Researcher: The target is an RNA 2',3'-cyclic phosphodiesterase from Bacillaceae. Its site combines hydrophobic patches on strands and an N-terminal helix with many lysines and arginines.

Target sequence: MKRRLRELSEHYFLAVPLPIHIKELLDDYSKKWYSKLPFKKWTYKDDFHITLSFLGPVTYTKCVELMDHLQKELDGFKSFDLSIQQLGIFGSDLQPRVWWFGLKNSNELMNLQIKIRNVCEEIGISIEKRPYNPHITIAKKYNNMLDKKFEVPLRWEEEALNFKVNEIVLYKIQPSNKPSYLPAESIKLKI

Starting 64-residue minibinder: SAREREERNEAKFREAEETYRQYQANGADPDSEFANRLRELFPELEDDDELDDVLWDYYGHLMY

Computed backbone of the complex, before any changes:
Amino acid sequence: MKRRLRELSEHYFLAVPLPIHIKELLDDYSKKWYSKLPFKKWTYKDDFHITLSFLGPVTYTKCVELMDHLQKELDGFKSFDLSIQQLGIFGSDLQPRVWWFGLKNSNELMNLQIKIRNVCEEIGISIEKRPYNPHITIAKKYNNMLDKKFEVPLRWEEEALNFKVNEIVLYKIQPSNKPSYLPAESIKLKI
Amino acid sequence: SAREREERNEAKFREAEETYRQYQANGADPDSEFANRLRELFPELEDDDELDDVLWDYYGHLMY
Repeated sequence: MKRRLRELSEHYFLAVPLPIHIKELLDDYSKKWYSKLPFKKWTYKDDFHITLSFLGPVTYTKCVELMDHLQKELDGFKSFDLSIQQLGIFGSDLQPRVWWFGLKNSNELMNLQIKIRNVCEEIGISIEKRPYNPHITIAKKYNNMLDKKFEVPLRWEEEALNFKVNEIVLYKIQPSNKPSYLPAESIKLKI
Repeated sequence: SAREREERNEAKFREAEETYRQYQANGADPDSEFANRLRELFPELEDDDELDDVLWDYYGHLMY
């Protein structure tokens, strides 16, 4: 029963969704590590994404205002390619807080994020001040009190996974659900 | 009113975010101390799994 979670303020974020076949490949990779690494929270297959901007607690009305402005700002923004070809962590080797799939550097992705940041600032949505570090979370909440048999992999040893970014999506966060992220609005990029 | 309740809850989340940043700067175990703070701010979260989901889904972006 999720009634108490629904009484909390709504939280939203903007993200690049991943194609289904990419999510399946990422899930297949992640599953190999479930019993080997002591992360408590593993990304559910349908929840894999690339965050563009965490919006935090905002009303849906403000999100609609945001998406209306973004529809105009992103008019003519072309679809572009991304490549998953790295692994990494946030945190330290002793306390890896987040384990993630990394992306080849993309000017298009950085430009997209900058445009979103500017619109958020224009309409008064508080945004993250730290530099943008695009990634796809695999797992988080590492329990270093447990015996570990394996180190967290930090090198992508598979073929790069390429895909096209065709849209951005506003997700509502529903903690304790699977999937945890509900698509609420979207903007299609130019083909 | 519903609007006033939402504003109070948003203020609580913003307070929690600032508290977490302070724990990151100064705390020996910032995630555990922050989880205790969340229970104080949101006593309606009864389940440890719900608390963990809120911690990581709402505040995980601060953990970089």

Modeller: All the structures and binding outcomes here are computed, not measured. Each variant makes its substitutions in the binder, starting from the best design so far.

Researcher: Do Phe13Gln, Glu50Leu and Tyr58Met make this a weaker binder?

Modeller: Yes, it is predicted to be weaker. Phe13 in helix 1 originally rests against target Leu8, Ser9, His11 and Pro57. In helix 3, Tyr58 covers target His11, Ile173 and Pro175, while Glu50 is peripheral. The variant has no reliable placement, plausibly because two aromatic rings go at once.

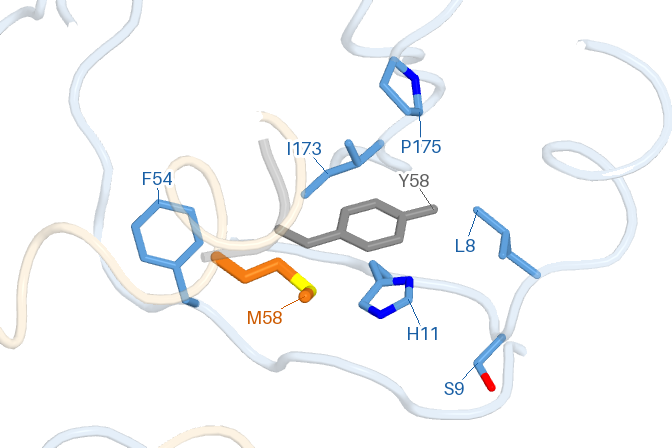
Tyr58Met, with the old side chain gray, the new one orange, and target residues including His11, Ile173 and Pro175 blue. The close-ups each come from a single predicted structure, whose polar contacts are dashed; the text counts only contacts that most of the models share.

Researcher: Pick the word for binding with Phe42Ala, Glu46Asp and Tyr64Phe: stronger or weaker?

Modeller: Neither; it is modelled as about equal, so these loop substitutions are not kept. Ala42 loses target Leu8, and position 46 stays marginal. Phe64 keeps target Phe90, trades His135 for Val98 and loses a backbone hydrogen bond to Arg130. The binder shifts: its Phe13 loses packing while its Tyr20 reaches target Gly56 and Pro57, perhaps compensating.

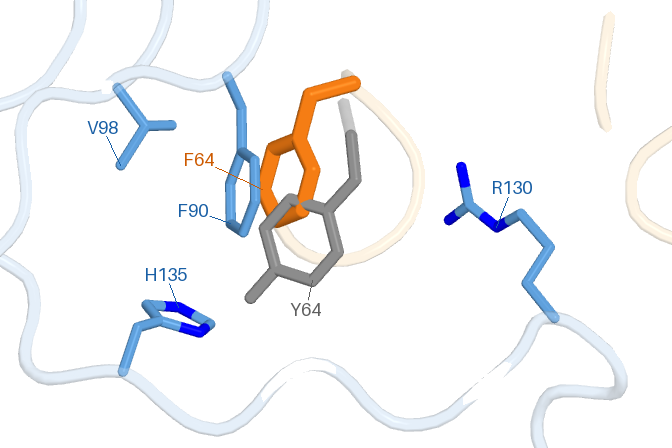
Tyr64Phe beside target Phe90, Val98, Arg130 and His135.

Researcher: Is the effect of Glu44Trp, Glu46Tyr and Tyr58Met on affinity positive, negative or null?

Modeller: Negative, by prediction. In the binder's loop, Glu44 originally hydrogen-bonds through its backbone to target Arg4, which Glu46 grazes. Replacing two acids near an arginine could hurt, as could losing the Tyr58 ring, but no dependable bound structure emerges to tell.

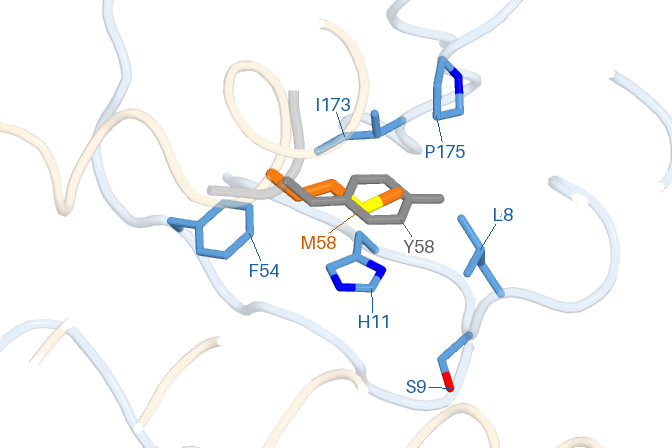
Tyr58Met near target His11, Ile173 and Pro175.

Researcher: What's the binding outcome of Glu44Tyr, Tyr58Ser and His61Leu?

Modeller: A predicted reduction, with the binder's position uncertain. His61 in helix 3 normally lies against target Phe54, its backbone bonding to Arg130. Leucine lacks that polar ring, and serine is too small to cover what Tyr58 does, though no single substitution can be blamed.

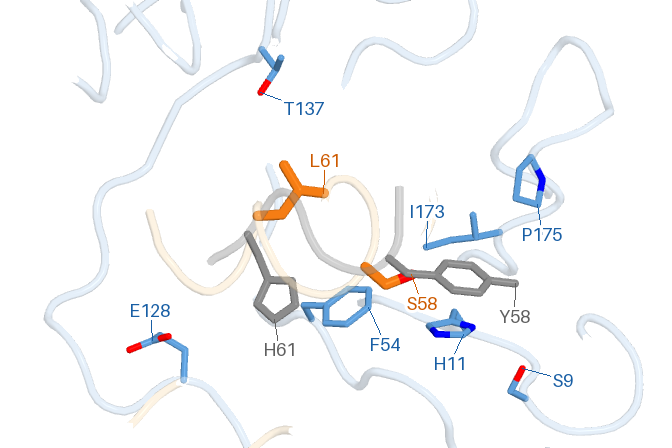
Tyr58Ser and His61Leu with target His11, Phe54, Ile173 and Pro175.

Researcher: Is Tyr64Gln better, worse or the same as the best design so far?

Modeller: The same in predicted binding, and it is not kept. At the binder's C-terminus, glutamine retains target Phe90 and the backbone bond to Arg130 but loses His135. Binder Met63 also loses its bond to target Arg97, while Glu50 reaches target Lys2. An aromatic ring seems dispensable here.

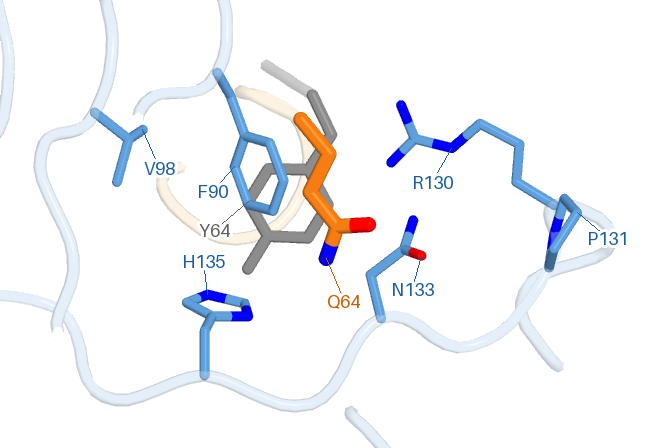
Tyr64Gln among target Phe90, Arg130, Asn133 and His135.

Researcher: Would the His61Tyr variant outcompete the best design so far?

Modeller: No, it is expected to lose. Histidine's contact with target Phe54 gives way to no well-defined binding mode. Tyrosine is aromatic but longer, which suggests that a ring alone is not enough.

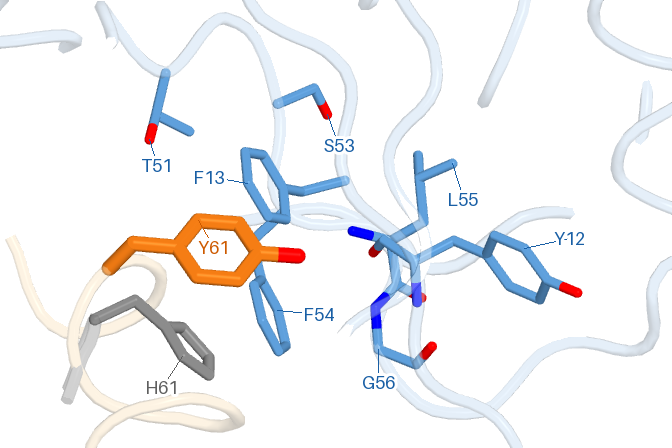
His61Tyr, overlaid on the earlier design's pose, near target Thr51, Ser53 and Phe54.

Researcher: Does His61Asn weaken binding?

Modeller: Yes, computed binding is weaker, and the placement is unreliable. Asparagine can mimic some of histidine's hydrogen bonding but offers target Phe54 less surface. Polarity alone apparently does not suffice either.

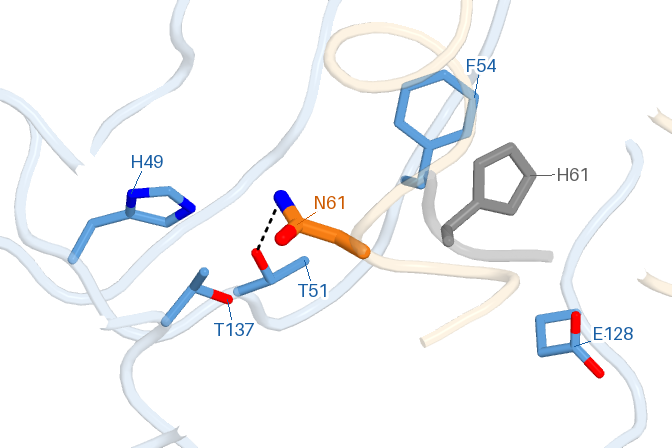
His61Asn beside target His49, Phe54 and Thr137.

Researcher: With Glu50Asp, Asp57Asn and Met63Arg, is binding stronger or weaker?

Modeller: Weaker in the prediction, with no settled pose. Both helix 3 acids originally only brush the target, while the backbone of Met63, in the tail, bonds to target Arg97. Removing a negative charge and adding a positive one may suit this basic surface poorly.

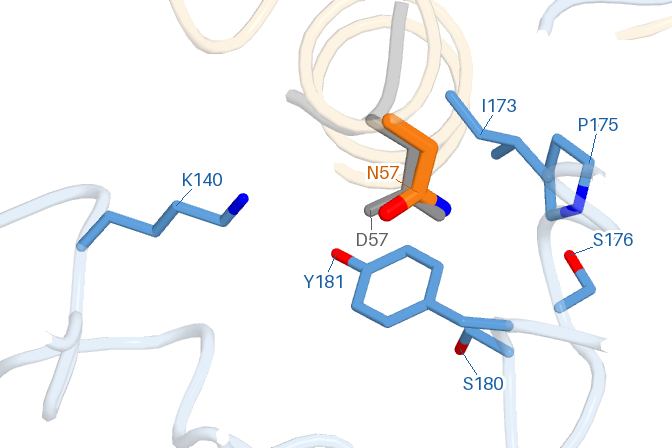
Asp57Asn, overlaid on the earlier design's pose, near target Lys140, Ser176 and Tyr181.

Researcher: Do Asn9Thr, Glu50Asn and Asp57Val have a positive, negative or null effect on affinity?

Modeller: A negative one, as modelled. Asn9 in helix 1 starts with a hydrogen bond to the backbone of target Glu7. Threonine may not reach it, and two acids disappear too, but the new contacts cannot be assigned reliably.

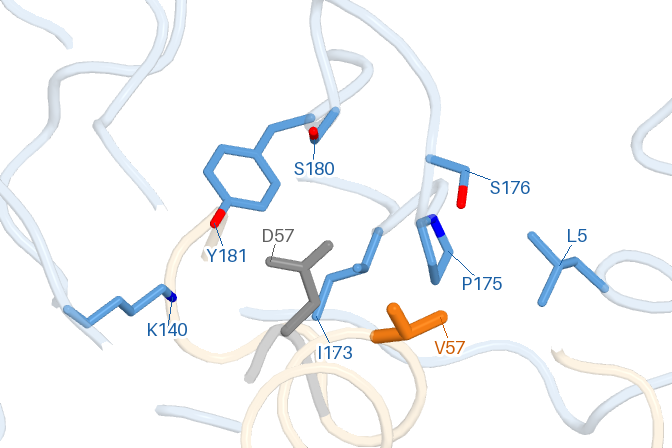
Asp57Val, overlaid on the earlier design's pose, near target Lys140, Ile173 and Tyr181.

Researcher: What happens to binding with Asp57Tyr, Tyr58Asn and Tyr64Trp?

Modeller: It is predicted to fall, leaving no convincing complex. Asparagine puts a small polar group where Tyr58 covers target Ile173 and Pro175, while positions 57 and 64 gain bulk. Either lost packing or crowding could be responsible.

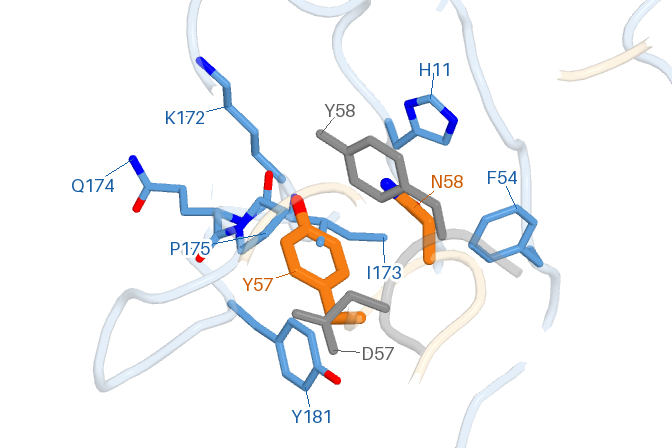
Asp57Tyr and Tyr58Asn, overlaid on the earlier design's pose, with target His11, Ile173, Pro175 and Tyr181.

Researcher: Is Leu62Ala better, worse or the same for binding?

Modeller: Worse by prediction, with the docking in doubt. Leu62 only skims target Glu128 and Arg130, so its contacts do not explain this. It may support the end of helix 3.

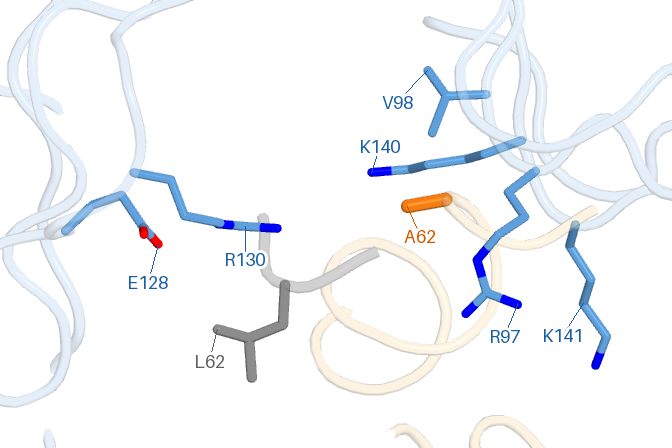
Leu62Ala, overlaid on the earlier design's pose, near target Arg97, Glu128 and Arg130.

Researcher: Would Glu10Ala outcompete the best design so far?

Modeller: Yes, the prediction suggests it would, and it becomes the best design so far. Glu10 in helix 1 bonds to target Ser9 through its backbone, whereas Ala10 nestles against target Pro57. A small, helix-friendly, nonpolar side chain plausibly fits that proline better. Binder Glu44, Glu46 and Tyr58 also gain contacts with target Leu8, Arg3 and Leu5 respectively, although Tyr64 leaves target His135.

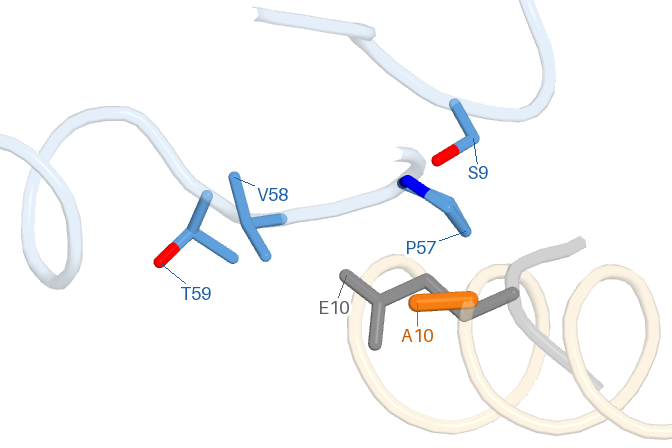
Glu10Ala beside target Ser9, Pro57, Val58 and Thr59.

Researcher: With Ala10 carried forward, do Glu6Gln, Asn9Ile and Tyr58Asn make a weaker binder?

Modeller: Yes, far weaker as predicted, with no trustworthy pose. Glu6 is peripheral, but isoleucine cannot reproduce Asn9's side-chain hydrogen bond, now to the backbone of target Leu8. Tyr58's packing also extends to target Leu5 and Arg6 in this design, so shrinking it may be costly.

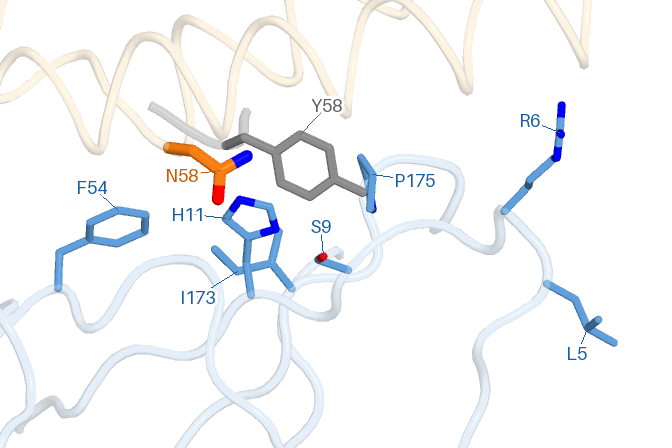
Tyr58Asn among target Leu5, Arg6, His11, Ile173 and Pro175.

Researcher: Which word fits Ala10Glu, Trp56Phe and His61Tyr: stronger or weaker?

Modeller: Weaker, by a large computed margin, and the binding mode is unresolved. This undoes the alanine at target Pro57 and repeats an unfavorable substitution at 61. Trp56 in helix 3 lies along target Lys41, Arg97, Lys140 and Lys141. Phenylalanine offers those long side chains less surface, but its own effect is not isolated.

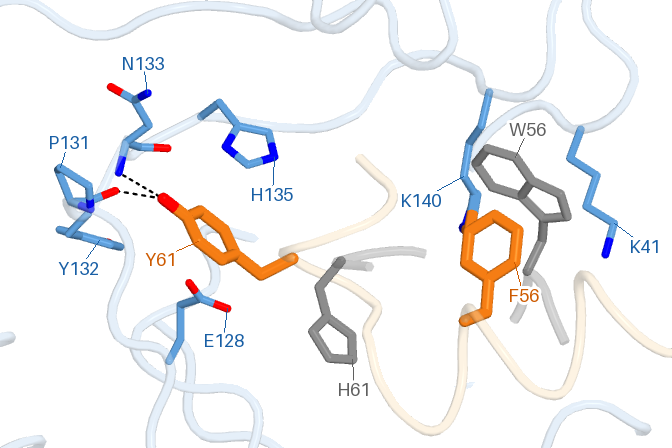
His61Tyr and Trp56Phe with target Lys41, Glu128, His135 and Lys140.

Researcher: Is Glu6Arg positive, negative or null for affinity?

Modeller: Strongly negative in the prediction, with no clear placement. Glu6 in helix 1 scarcely reaches target Thr59, so direct contacts offer no explanation. Reversing a charge near a basic site is one possible cause.

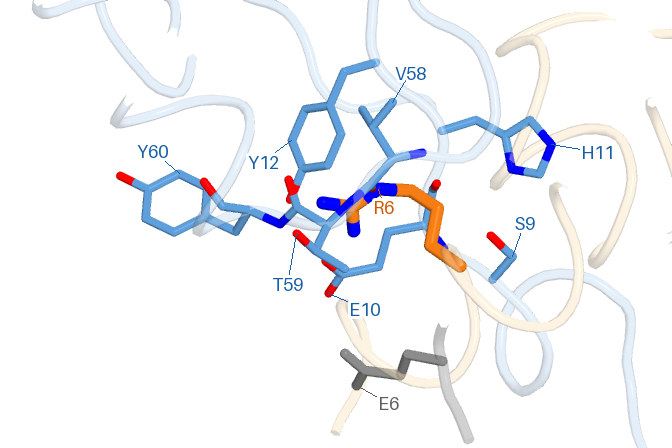
Glu6Arg, overlaid on the earlier design's pose, near target Ser9, Glu10 and Thr59.

Researcher: What's the binding outcome of Glu7Ala, Tyr58Leu and Tyr64Gln?

Modeller: A modelled reduction. Binder position 7 makes no lasting contact either way. Leu58 holds target His11, Ile173 and Pro175 but loses Leu5 and Arg6, and Gln64 keeps target Phe90 without Val98 or the Arg130 bond. Leucine seems to replace tyrosine only partly, though the cost may be shared.

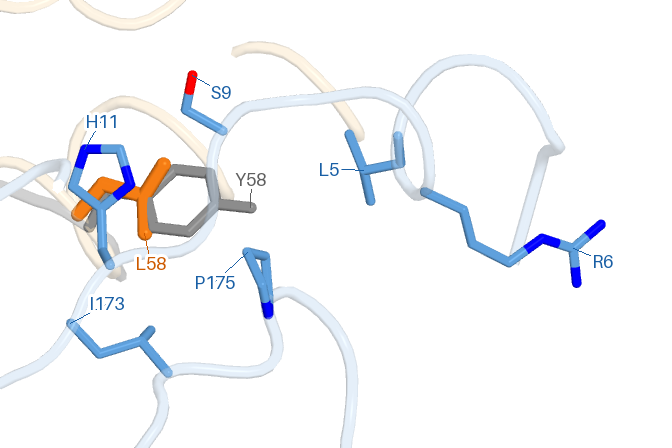
Tyr58Leu with target Leu5, Arg6, His11, Ile173 and Pro175.

Researcher: Is His61Leu alone better, worse or the same as the best design so far?

Modeller: Far worse in predicted binding, with no credible bound arrangement. Leucine could in principle pack against target Phe54, so I infer that the position needs histidine's combination of flat shape, size and polarity.

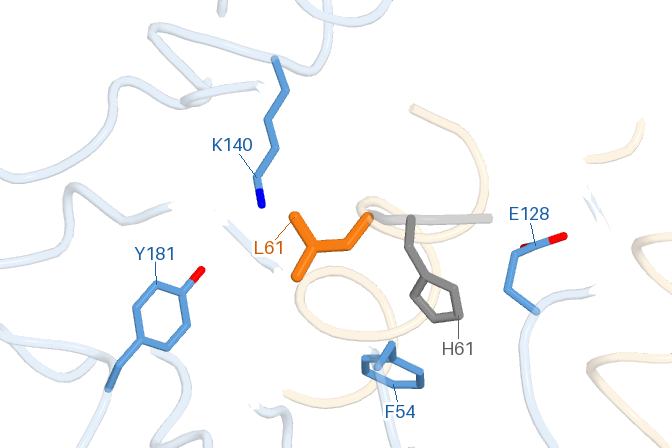
His61Leu, overlaid on the earlier design's pose, near target Phe54, Glu128, Lys140 and Tyr181.

Researcher: Would a variant with Asp31Glu, Phe34Ala and Tyr64Gln outcompete the best design so far?

Modeller: Yes, plausibly: it is predicted to bind far better, and all three are kept. In helix 2, Glu31 preserves the salt bridge to target Arg97, and position 34 has no steady contact before or after. Gln64 gives up target Val98, retains Phe90 and Arg130, and adds a hydrogen bond to Asn133. Binder Phe42 gains target Leu5 and Asp53 gains target Pro175 and Ser176, while Glu44 loses contacts. Since Tyr64Gln alone is neutral in the starting design, the credit belongs to the combination.

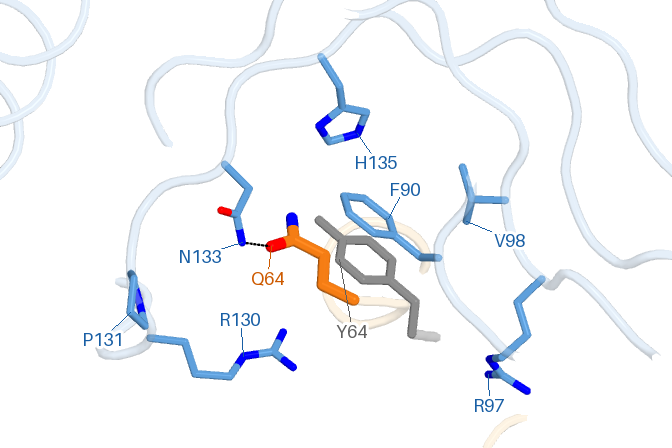
Tyr64Gln among target Phe90, Val98, Arg130 and Asn133.

Researcher: Which design is best overall?

Modeller: The one carrying Glu10Ala, Asp31Glu, Phe34Ala and Tyr64Gln. It has a confidently modelled interface and is predicted to bind far better than the start.

Its sequence: SAREREERNAAKFREAEETYRQYQANGADPESEAANRLRELFPELEDDDELDDVLWDYYGHLMQ

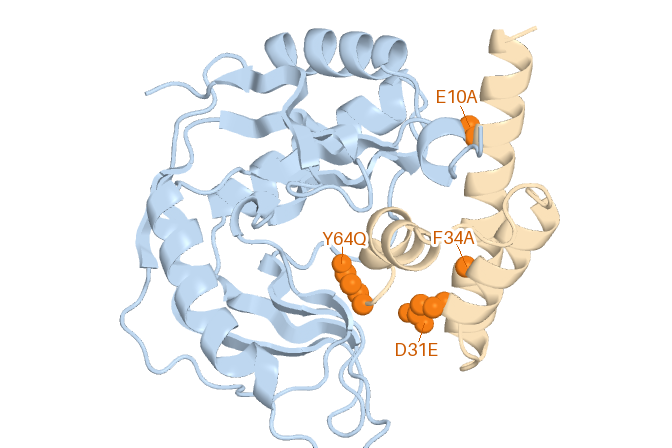
The final complex, with the target pale blue, the binder pale orange and side chains that differ from the start as orange spheres.

Researcher: What does this target want from a binder?

Modeller: The predictions favor histidine at binder position 61, against target Phe54, where tyrosine, asparagine and leucine each do worse. They also favor large aromatics: Tyr58 on target His11, Ile173 and Pro175, Trp56 along target Lys41 and Lys140, and Phe13 on target Leu8 and Pro57. The evidence for those three comes only from combined substitutions.

Around them, binder acids Glu31, Glu50 and Asp53 pair with the target's arginines and lysines. Alanine is favored over glutamate at position 10. Position 64 tolerates tyrosine, phenylalanine or glutamine against target Phe90, with glutamine doing best alongside binder Glu31 and Ala34.

The predictions argue against shrinking the aromatic anchors, replacing His61 or introducing arginine at position 6. Lightly contacting residues also deserve caution, since both Glu6Arg and Leu62Ala reduce predicted binding on their own.